Q: What is the target?

A: It is eL30, a protein of the large ribosomal subunit, from a Candidatus Bathyarchaeota archaeon.

Q: The binder is a 91-residue minibinder, and these are the sequences.

Target: MGVDLQRELRLALESGEVAVGFREAMKAVRAGKAKLLIVASNHPDGVERLLGEASGIPVYRFKGSNMDLGALCGRRHTVSILAVKKPGASAILSLAGGE

Starting binder: MKEFEKLLKEVEEIAKKIDKVVEAYKKAKKAGNKKARKKAKKKAIKLIKIYFKILLKMAVAADGMPDSKALDELFDELADIMFDWFGQLEQ

Folding the sequences together gives this model.
Amino acid sequence: MGVDLQRELRLALESGEVAVGFREAMKAVRAGKAKLLIVASNHPDGVERLLGEASGIPVYRFKGSNMDLGALCGRRHTVSILAVKKPGASAILSLAGGE
Amino acid sequence: MKEFEKLLKEVEEIAKKIDKVVEAYKKAKKAGNKKARKKAKKKAIKLIKIYFKILLKMAVAADGMPDSKALDELFDELADIMFDWFGQLEQ
């Protein structure tokens, strides 16, 4: 893996545009602004497949729980999904292209 | 507004069906009945896909509504329920 997700996500949050949470992520998808969806791993592969099929947007499965993902986003609560709209200075969108 | 309320009722109805199928899955798994377990899992996943599709329609219908904390919380709750079902199906 050539991308450190923790570092790149924090950089995207600081310098880019990231929609955190299900509703905010889906708003970004409907607006055509979501470039990558990141989902927590405390669920089966079916969720990431379903999201990809329904949205047409690449989905990356974060290897931690929704508590871990929430912490990475600087939140006091769980975050099950987020959408990257703009990577800013980060290389986070390479997760979509590295397939 | 009425489209959102209709969709909310539909999602709640299908959630009840999914709950029952997930319970059937858990019972079959505890009993060691592989055939019933696989059947219940397949049915549950099919229903959850419909549930998710209704959630997407609700999100579109919500575009015509004022943003509110209650609306955000509702969508997060409905999404968390879906993730929980998938989690139970993997155990």

Where is the site?

A: It spans two helical stretches of the target, F22 to R30 and D45 to A54, plus loop residues such as H43, P44 and S80. All structures and binding outcomes here come from prediction, not measurement. Each variant is compared with the template, the best design so far, which at first is the starting binder.

Q: Is predicted binding impaired by I48L+L56W+M82F?

A: No, it's about the same. These mutations swap hydrophobic side chains in the binder's second and third helices. Neither the start nor the variant docks convincingly, so there are no contacts to compare, and the template stays.

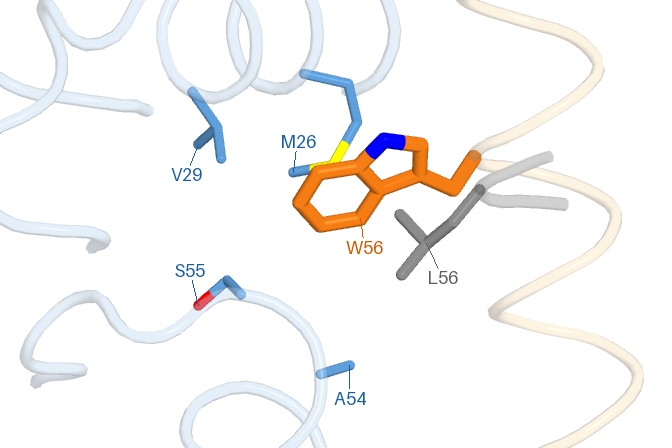
L56W near target M26, V29, A54 and S55, with the old side chain gray, the new one orange and target residues blue. In every panel, a dashed line is a polar contact in that particular model; the text follows the consensus of the predictions, so the two can differ.

Q: Say we engineer K49Y+F83L+E90Y into the binder. Is the forecast gain, loss or no real change?

A: No real change. Two charged residues in those helices become tyrosines and a ring becomes leucine, but the binder's placement remains uncertain. None is kept.

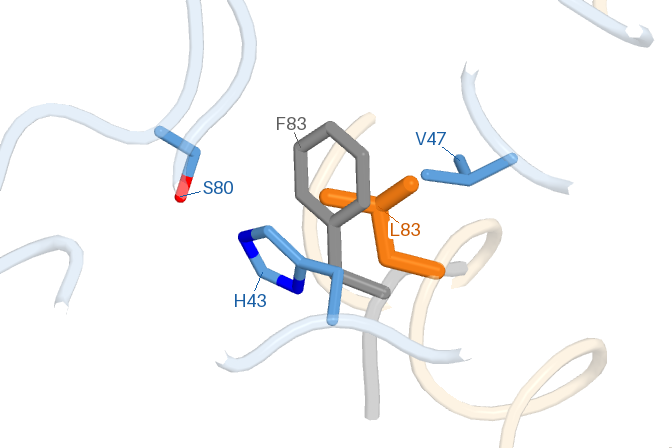
F83L with target H43, V47 and S80.

Q: Does the F86L variant gain or lose predicted affinity?

A: Neither, and it isn't kept. With no reliable complex on either side, this third-helix change says little about what the position needs.

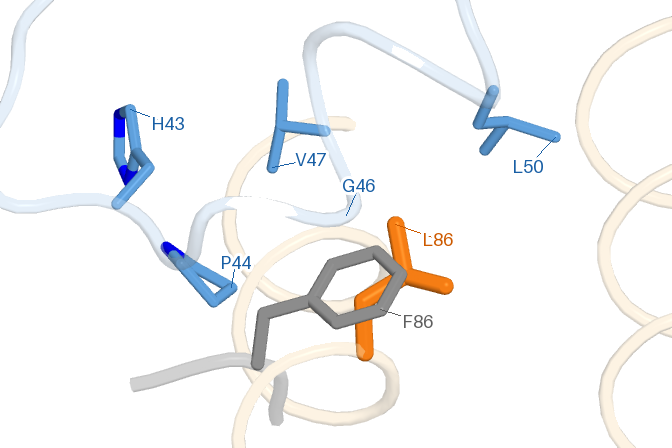
F86L with target H43, P44, G46, V47 and L50.

Q: Is modelled binding gained or reduced with D72N?

A: Gained, by a large margin. The binder now docks confidently, with N72 on its third helix hydrogen bonding to target R23. Asparagine keeps aspartate's size but drops its charge, which may suit a spot close to the target's acidic E24. This becomes the template.

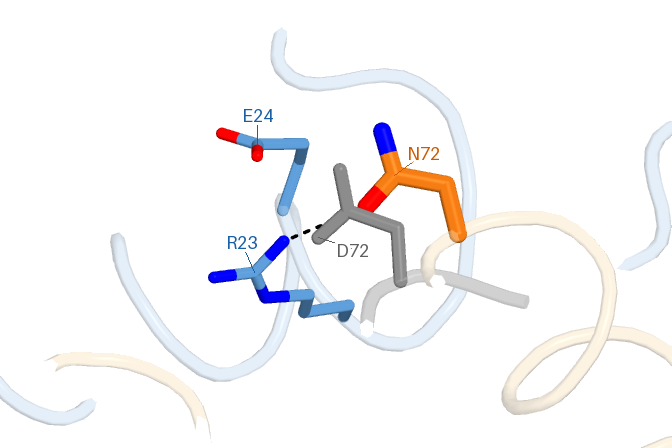
D72N with target R23 and E24.

Q: Does E90S impair predicted binding?

A: Yes. Near the end of the third helix, E90 rests against target P44 and D45 and hydrogen bonds to the backbone of D45 and G46, despite sharing D45's charge. Serine, probably too short, makes no lasting contact, and the binder shifts. Its F52 moves from target F22 to M26, its D63 loses a salt bridge to R30, and its D76 loses a hydrogen bond to the F22 backbone. E90 stays.

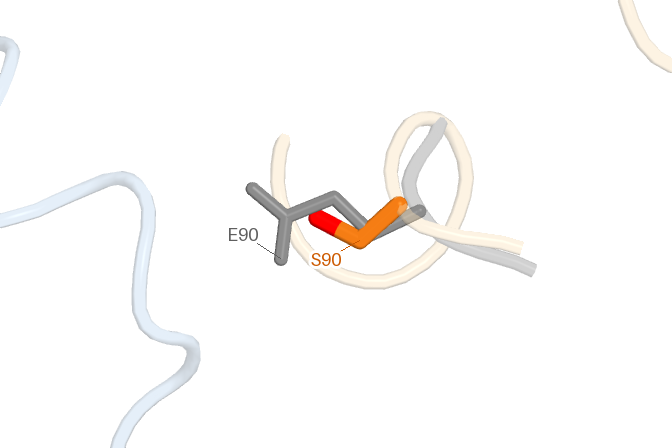
E90S, with the old binder laid onto the new pose and no target residue close enough to draw.

Q: Suppose we introduce L55I+F75Y+F83Y. Is the prediction gain, loss or no real change?

A: A large loss, and the docking becomes unreliable again. In the template, binder L55 lies against target F22, F75 against F22 and R23, and F83 against V47 and S80. Added hydroxyls or a differently branched side chain could disturb this mostly nonpolar fit, but no one mutation can be singled out. All are dropped.

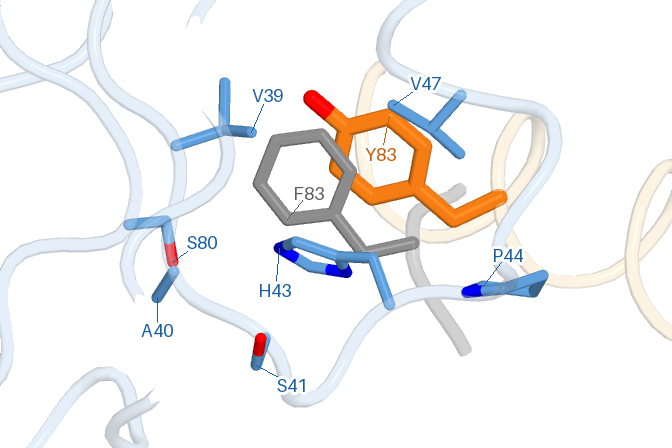
F83Y with nearby target residues, including H43, V47 and S80.

Q: Explain whether A59V gains or loses computed affinity against the template.

A: It gains. A59, on the second helix, only grazes target R30, whereas valine packs against M26. The extra methyl groups probably fill space beside the methionine, outweighing a lost hydrogen bond from the binder's A62 backbone to target R23. A59V joins the template.

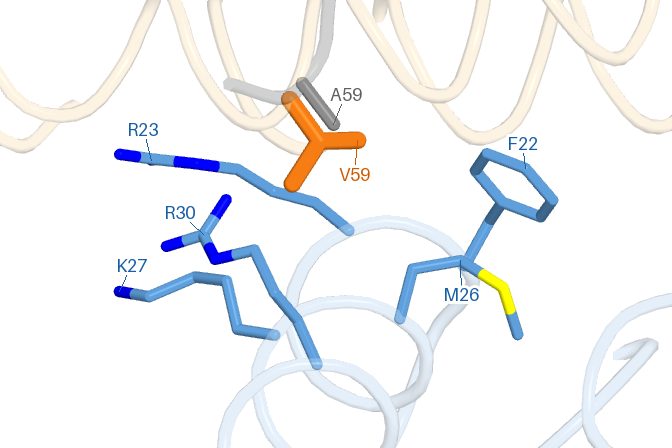
A59V with target F22, R23, M26, K27 and R30.

Q: Is predicted binding gained or reduced with A62Q?

A: Reduced. A62, one helical turn further on, hardly reaches target R23, while glutamine both lies against it and hydrogen bonds to it. Those added contacts don't explain the loss, though fixing a long, flexible side chain in place may carry a cost. The template keeps alanine.

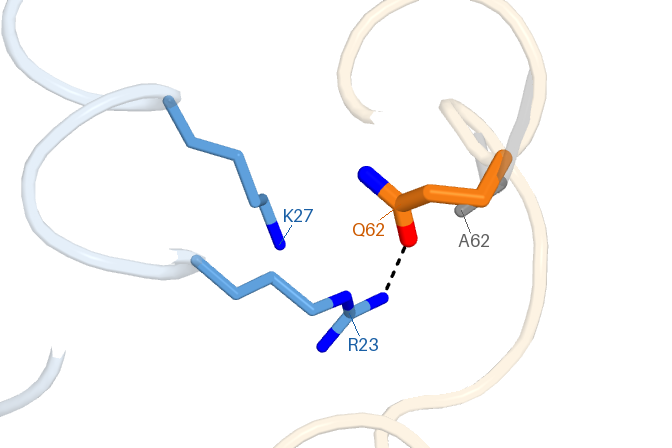
A62Q with target R23 and K27.

Q: Is binding impaired by K69F in the model?

A: No, it's preserved. K69, early in the third helix, has no stable partner on the target. Phenylalanine reaches target H77, but this apparently peripheral contact brings no clear benefit and isn't adopted.

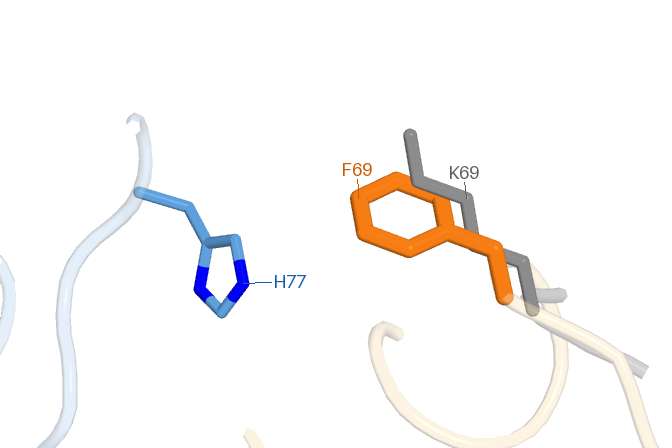
K69F with target H77.

Q: Say we build in L55I+D80E+F86W. Gain, loss or no real change in expected binding?

A: A large loss. Binder residue 55 still touches target F22, but the longer acid at 80 hydrogen bonds to target N66 instead of S80. F86 sits against target P44, G46, V47 and L50; tryptophan gives up P44 and adds a hydrogen bond to the G46 backbone. Binder E90 also loses its contacts with D45. The bigger ring may crowd that corner, but the effects can't be separated, and L55I was in the earlier large loss too. None is retained.

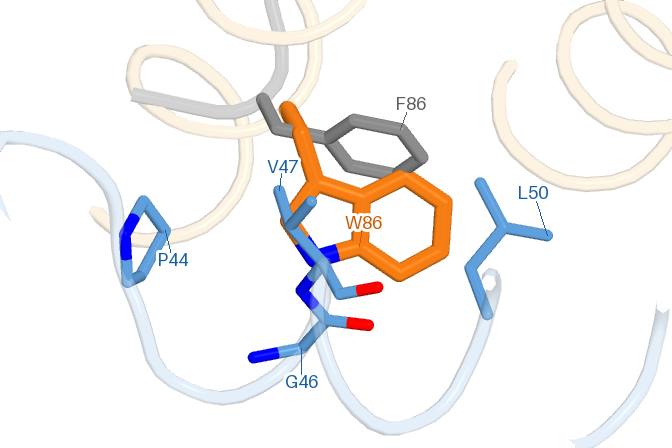
F86W with target P44, G46, V47 and L50.

Q: Does the E90V variant gain or lose modelled affinity?

A: It loses a great deal. Valine settles against target G46 and L50, but its side chain cannot make glutamate's hydrogen bonds to the D45 and G46 backbone. Binder F52 and M82 both come off L50. Together with the serine result, this suggests that position 90 needs both reach and a hydrogen bond acceptor, so E90 remains.

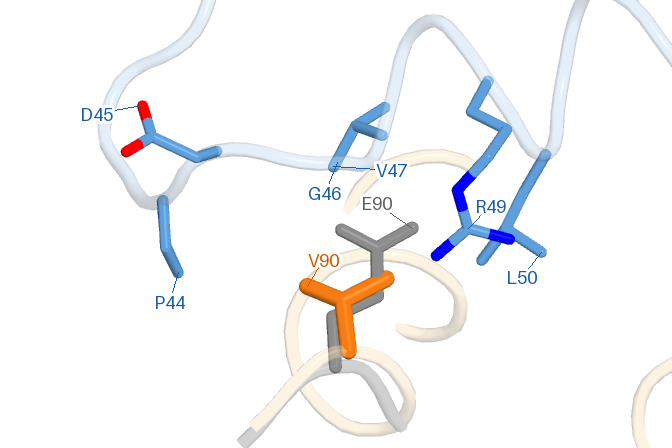
E90V, with the old binder laid onto the new pose, near target P44, D45, G46, V47, R49 and L50.

Q: Is computed binding gained or reduced with I45L+K49R+A62S?

A: Gained. All three lie on the second helix, where residue 45 has no regular target contact before or after. K49 only brushes target L50 and E53, while arginine packs against L50 and forms a salt bridge with E53. S62 hydrogen bonds to target R23 with a much shorter side chain than glutamine's. Either new interaction could help, but neither is isolated, and all three mutations enter the template.

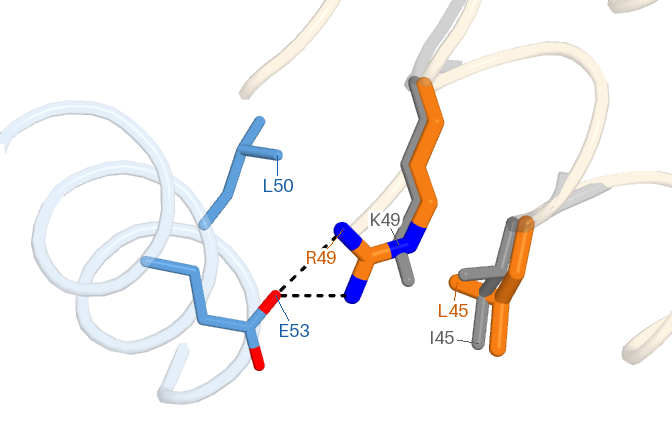
K49R and I45L with target L50 and E53.

Q: Is expected binding impaired by Y25F+K43E+I81Y?

A: Yes. These positions, one on each binder helix, make no sustained target contact in either design. Binder E90 even moves away from the like charge of target D45, so the contacts don't account for the loss. An effect on the binder's own fold is possible. The template stands.

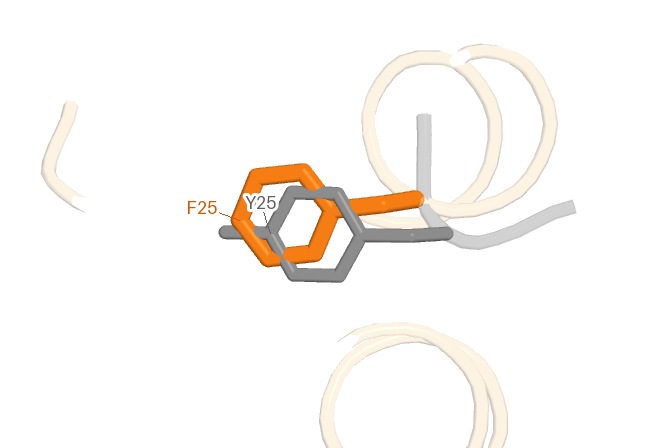
Y25F, with no target residue close enough to draw.

Q: Say we put in V59L. Is the prediction gain, loss or no real change?

A: Loss. V59 now packs against target R23 and M26. Leucine keeps both and adds K27, but the binder's L56 loses its contact with M26. The space seems to suit a mid-sized side chain, with alanine too small and leucine long enough to displace a neighbor. V59 stays.

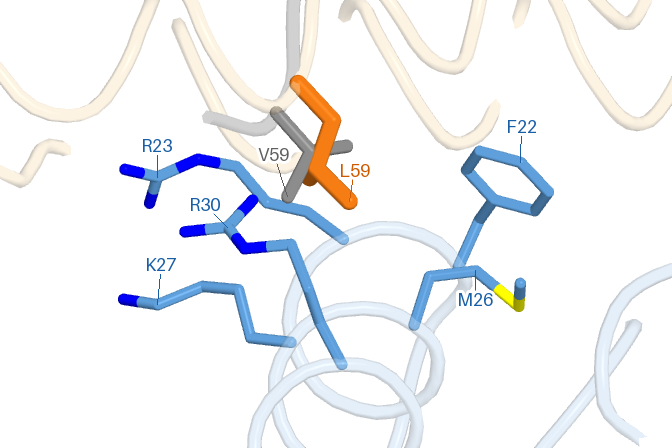
V59L with target F22, R23, M26, K27 and R30.

Q: Explain whether L71F gains or loses predicted affinity.

A: It loses. Leucine and phenylalanine at this third-helix position both lie against target R23, so the contacts give no clear reason. The rigid ring may fit less well among the binder residues surrounding that arginine. L71 is retained.

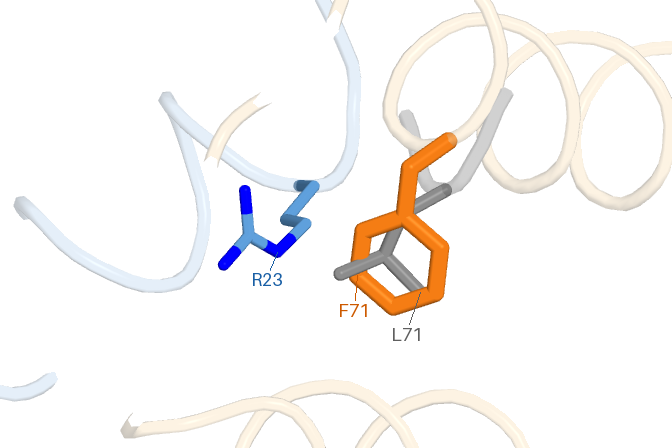
L71F with target R23.

Q: With N72A, is modelled binding gained or reduced?

A: Reduced. Alanine gives up the hydrogen bond to target R23 and makes no replacement contact, while binder D67 ends up near the like-charged target E24. A neutral side chain alone seems not to match asparagine, which stays.

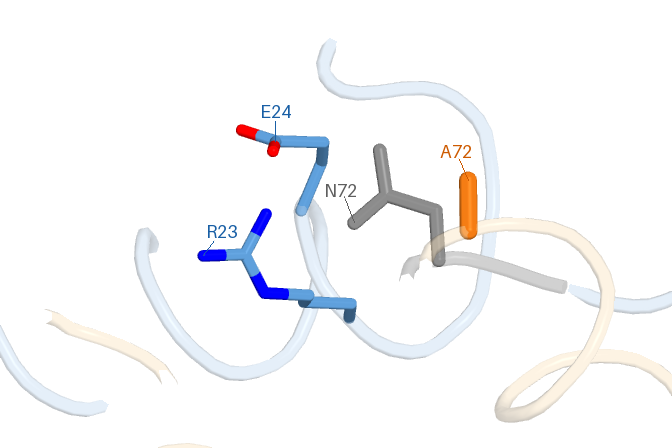
N72A with target R23 and E24.

Q: Does D67Y impair binding in the prediction?

A: Yes. D67, in the loop between the second and third helices, forms a salt bridge with target R23. Tyrosine has no charge to offer and finds no consistent contact, which probably explains the loss. The aspartate is kept.

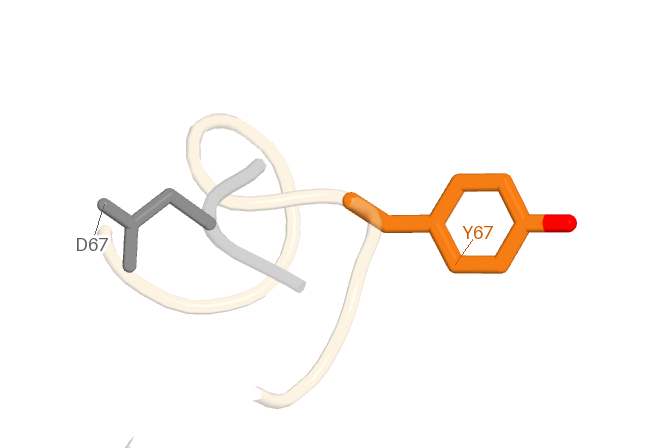
D67Y, with the old binder laid onto the new pose and no target residue close enough to draw.

Q: Suppose we engineer in N72L. Gain, loss or no real change in computed binding?

A: Loss. Leucine, similar in size to asparagine, rests against target R23 and E24 but cannot hydrogen bond through its side chain. With aspartate, alanine and leucine all faring worse, the position appears to prefer an uncharged polar group. N72 remains.

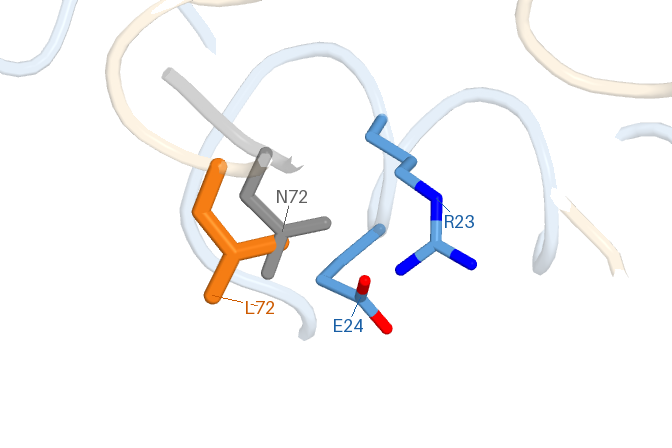
N72L with target R23 and E24.

Q: Does the A79E variant gain or lose predicted affinity?

A: It loses heavily. A79, in the middle of the third helix, sits against target F22. Glutamate keeps that contact and hydrogen bonds to target H43, but binder M82 loses its packing on L50. One hydrogen bond probably cannot repay forcing a larger, charged side chain into this mostly nonpolar area. A79 stays.

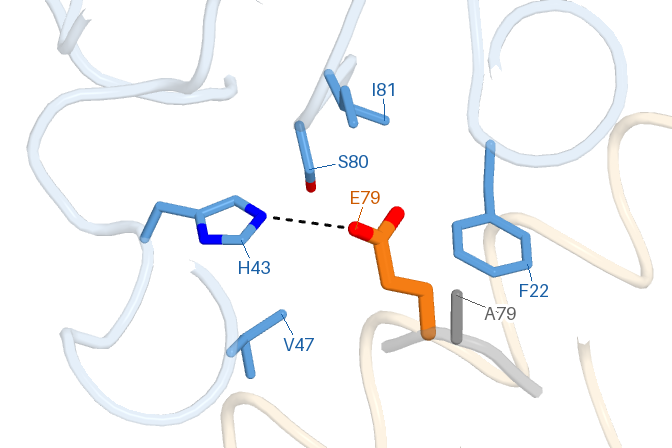
A79E with target F22, H43, V47, S80 and I81.

Q: Which design is best overall?

A: The template carrying I45L+K49R+A59V+A62S+D72N. It docks confidently and is predicted to bind far better than the start.

Final binder: MKEFEKLLKEVEEIAKKIDKVVEAYKKAKKAGNKKARKKAKKKALKLIRIYFKILLKMVVASDGMPDSKALNELFDELADIMFDWFGQLEQ

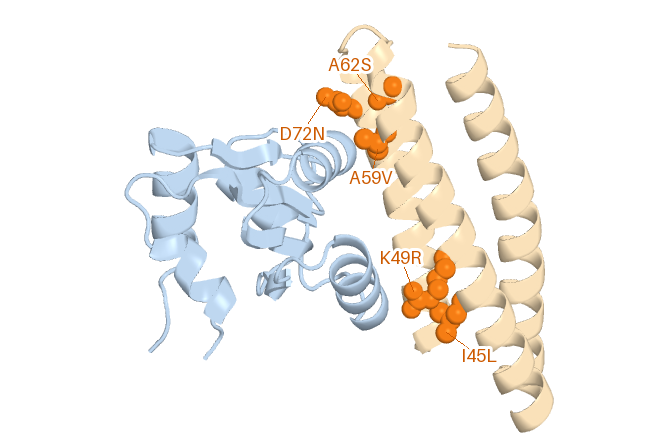
The final complex, with the target pale blue, the binder pale orange and side chains that differ from the start as orange spheres.

Q: What does this target want from a binder?

A: The predictions favor a close-fitting hydrophobic center. Binder F52, L55, F75 and a small A79 cover target F22, while L56 and a mid-sized V59 meet M26. Binder M82, F83 and F86 cover the patch around V47 and L50, though many of these central positions aren't individually tested in a docked design.

Around that center, they favor well-placed polar groups. Target R23 takes a salt bridge from binder D67, hydrogen bonds from S62 and the neutral N72, and packing from L71. Binder D63 pairs with target R30 and R49 with E53, while D76 and the long, acidic E90 hydrogen bond to target backbone and D80 to S80.

They disfavor extra bulk at binder positions 59, 62 and 71, a large charged residue at 79, an acid or a nonpolar residue at 72, and giving up the acids at 67 or 90. An added contact is not enough to justify a mutation, especially if it displaces packing that is already there.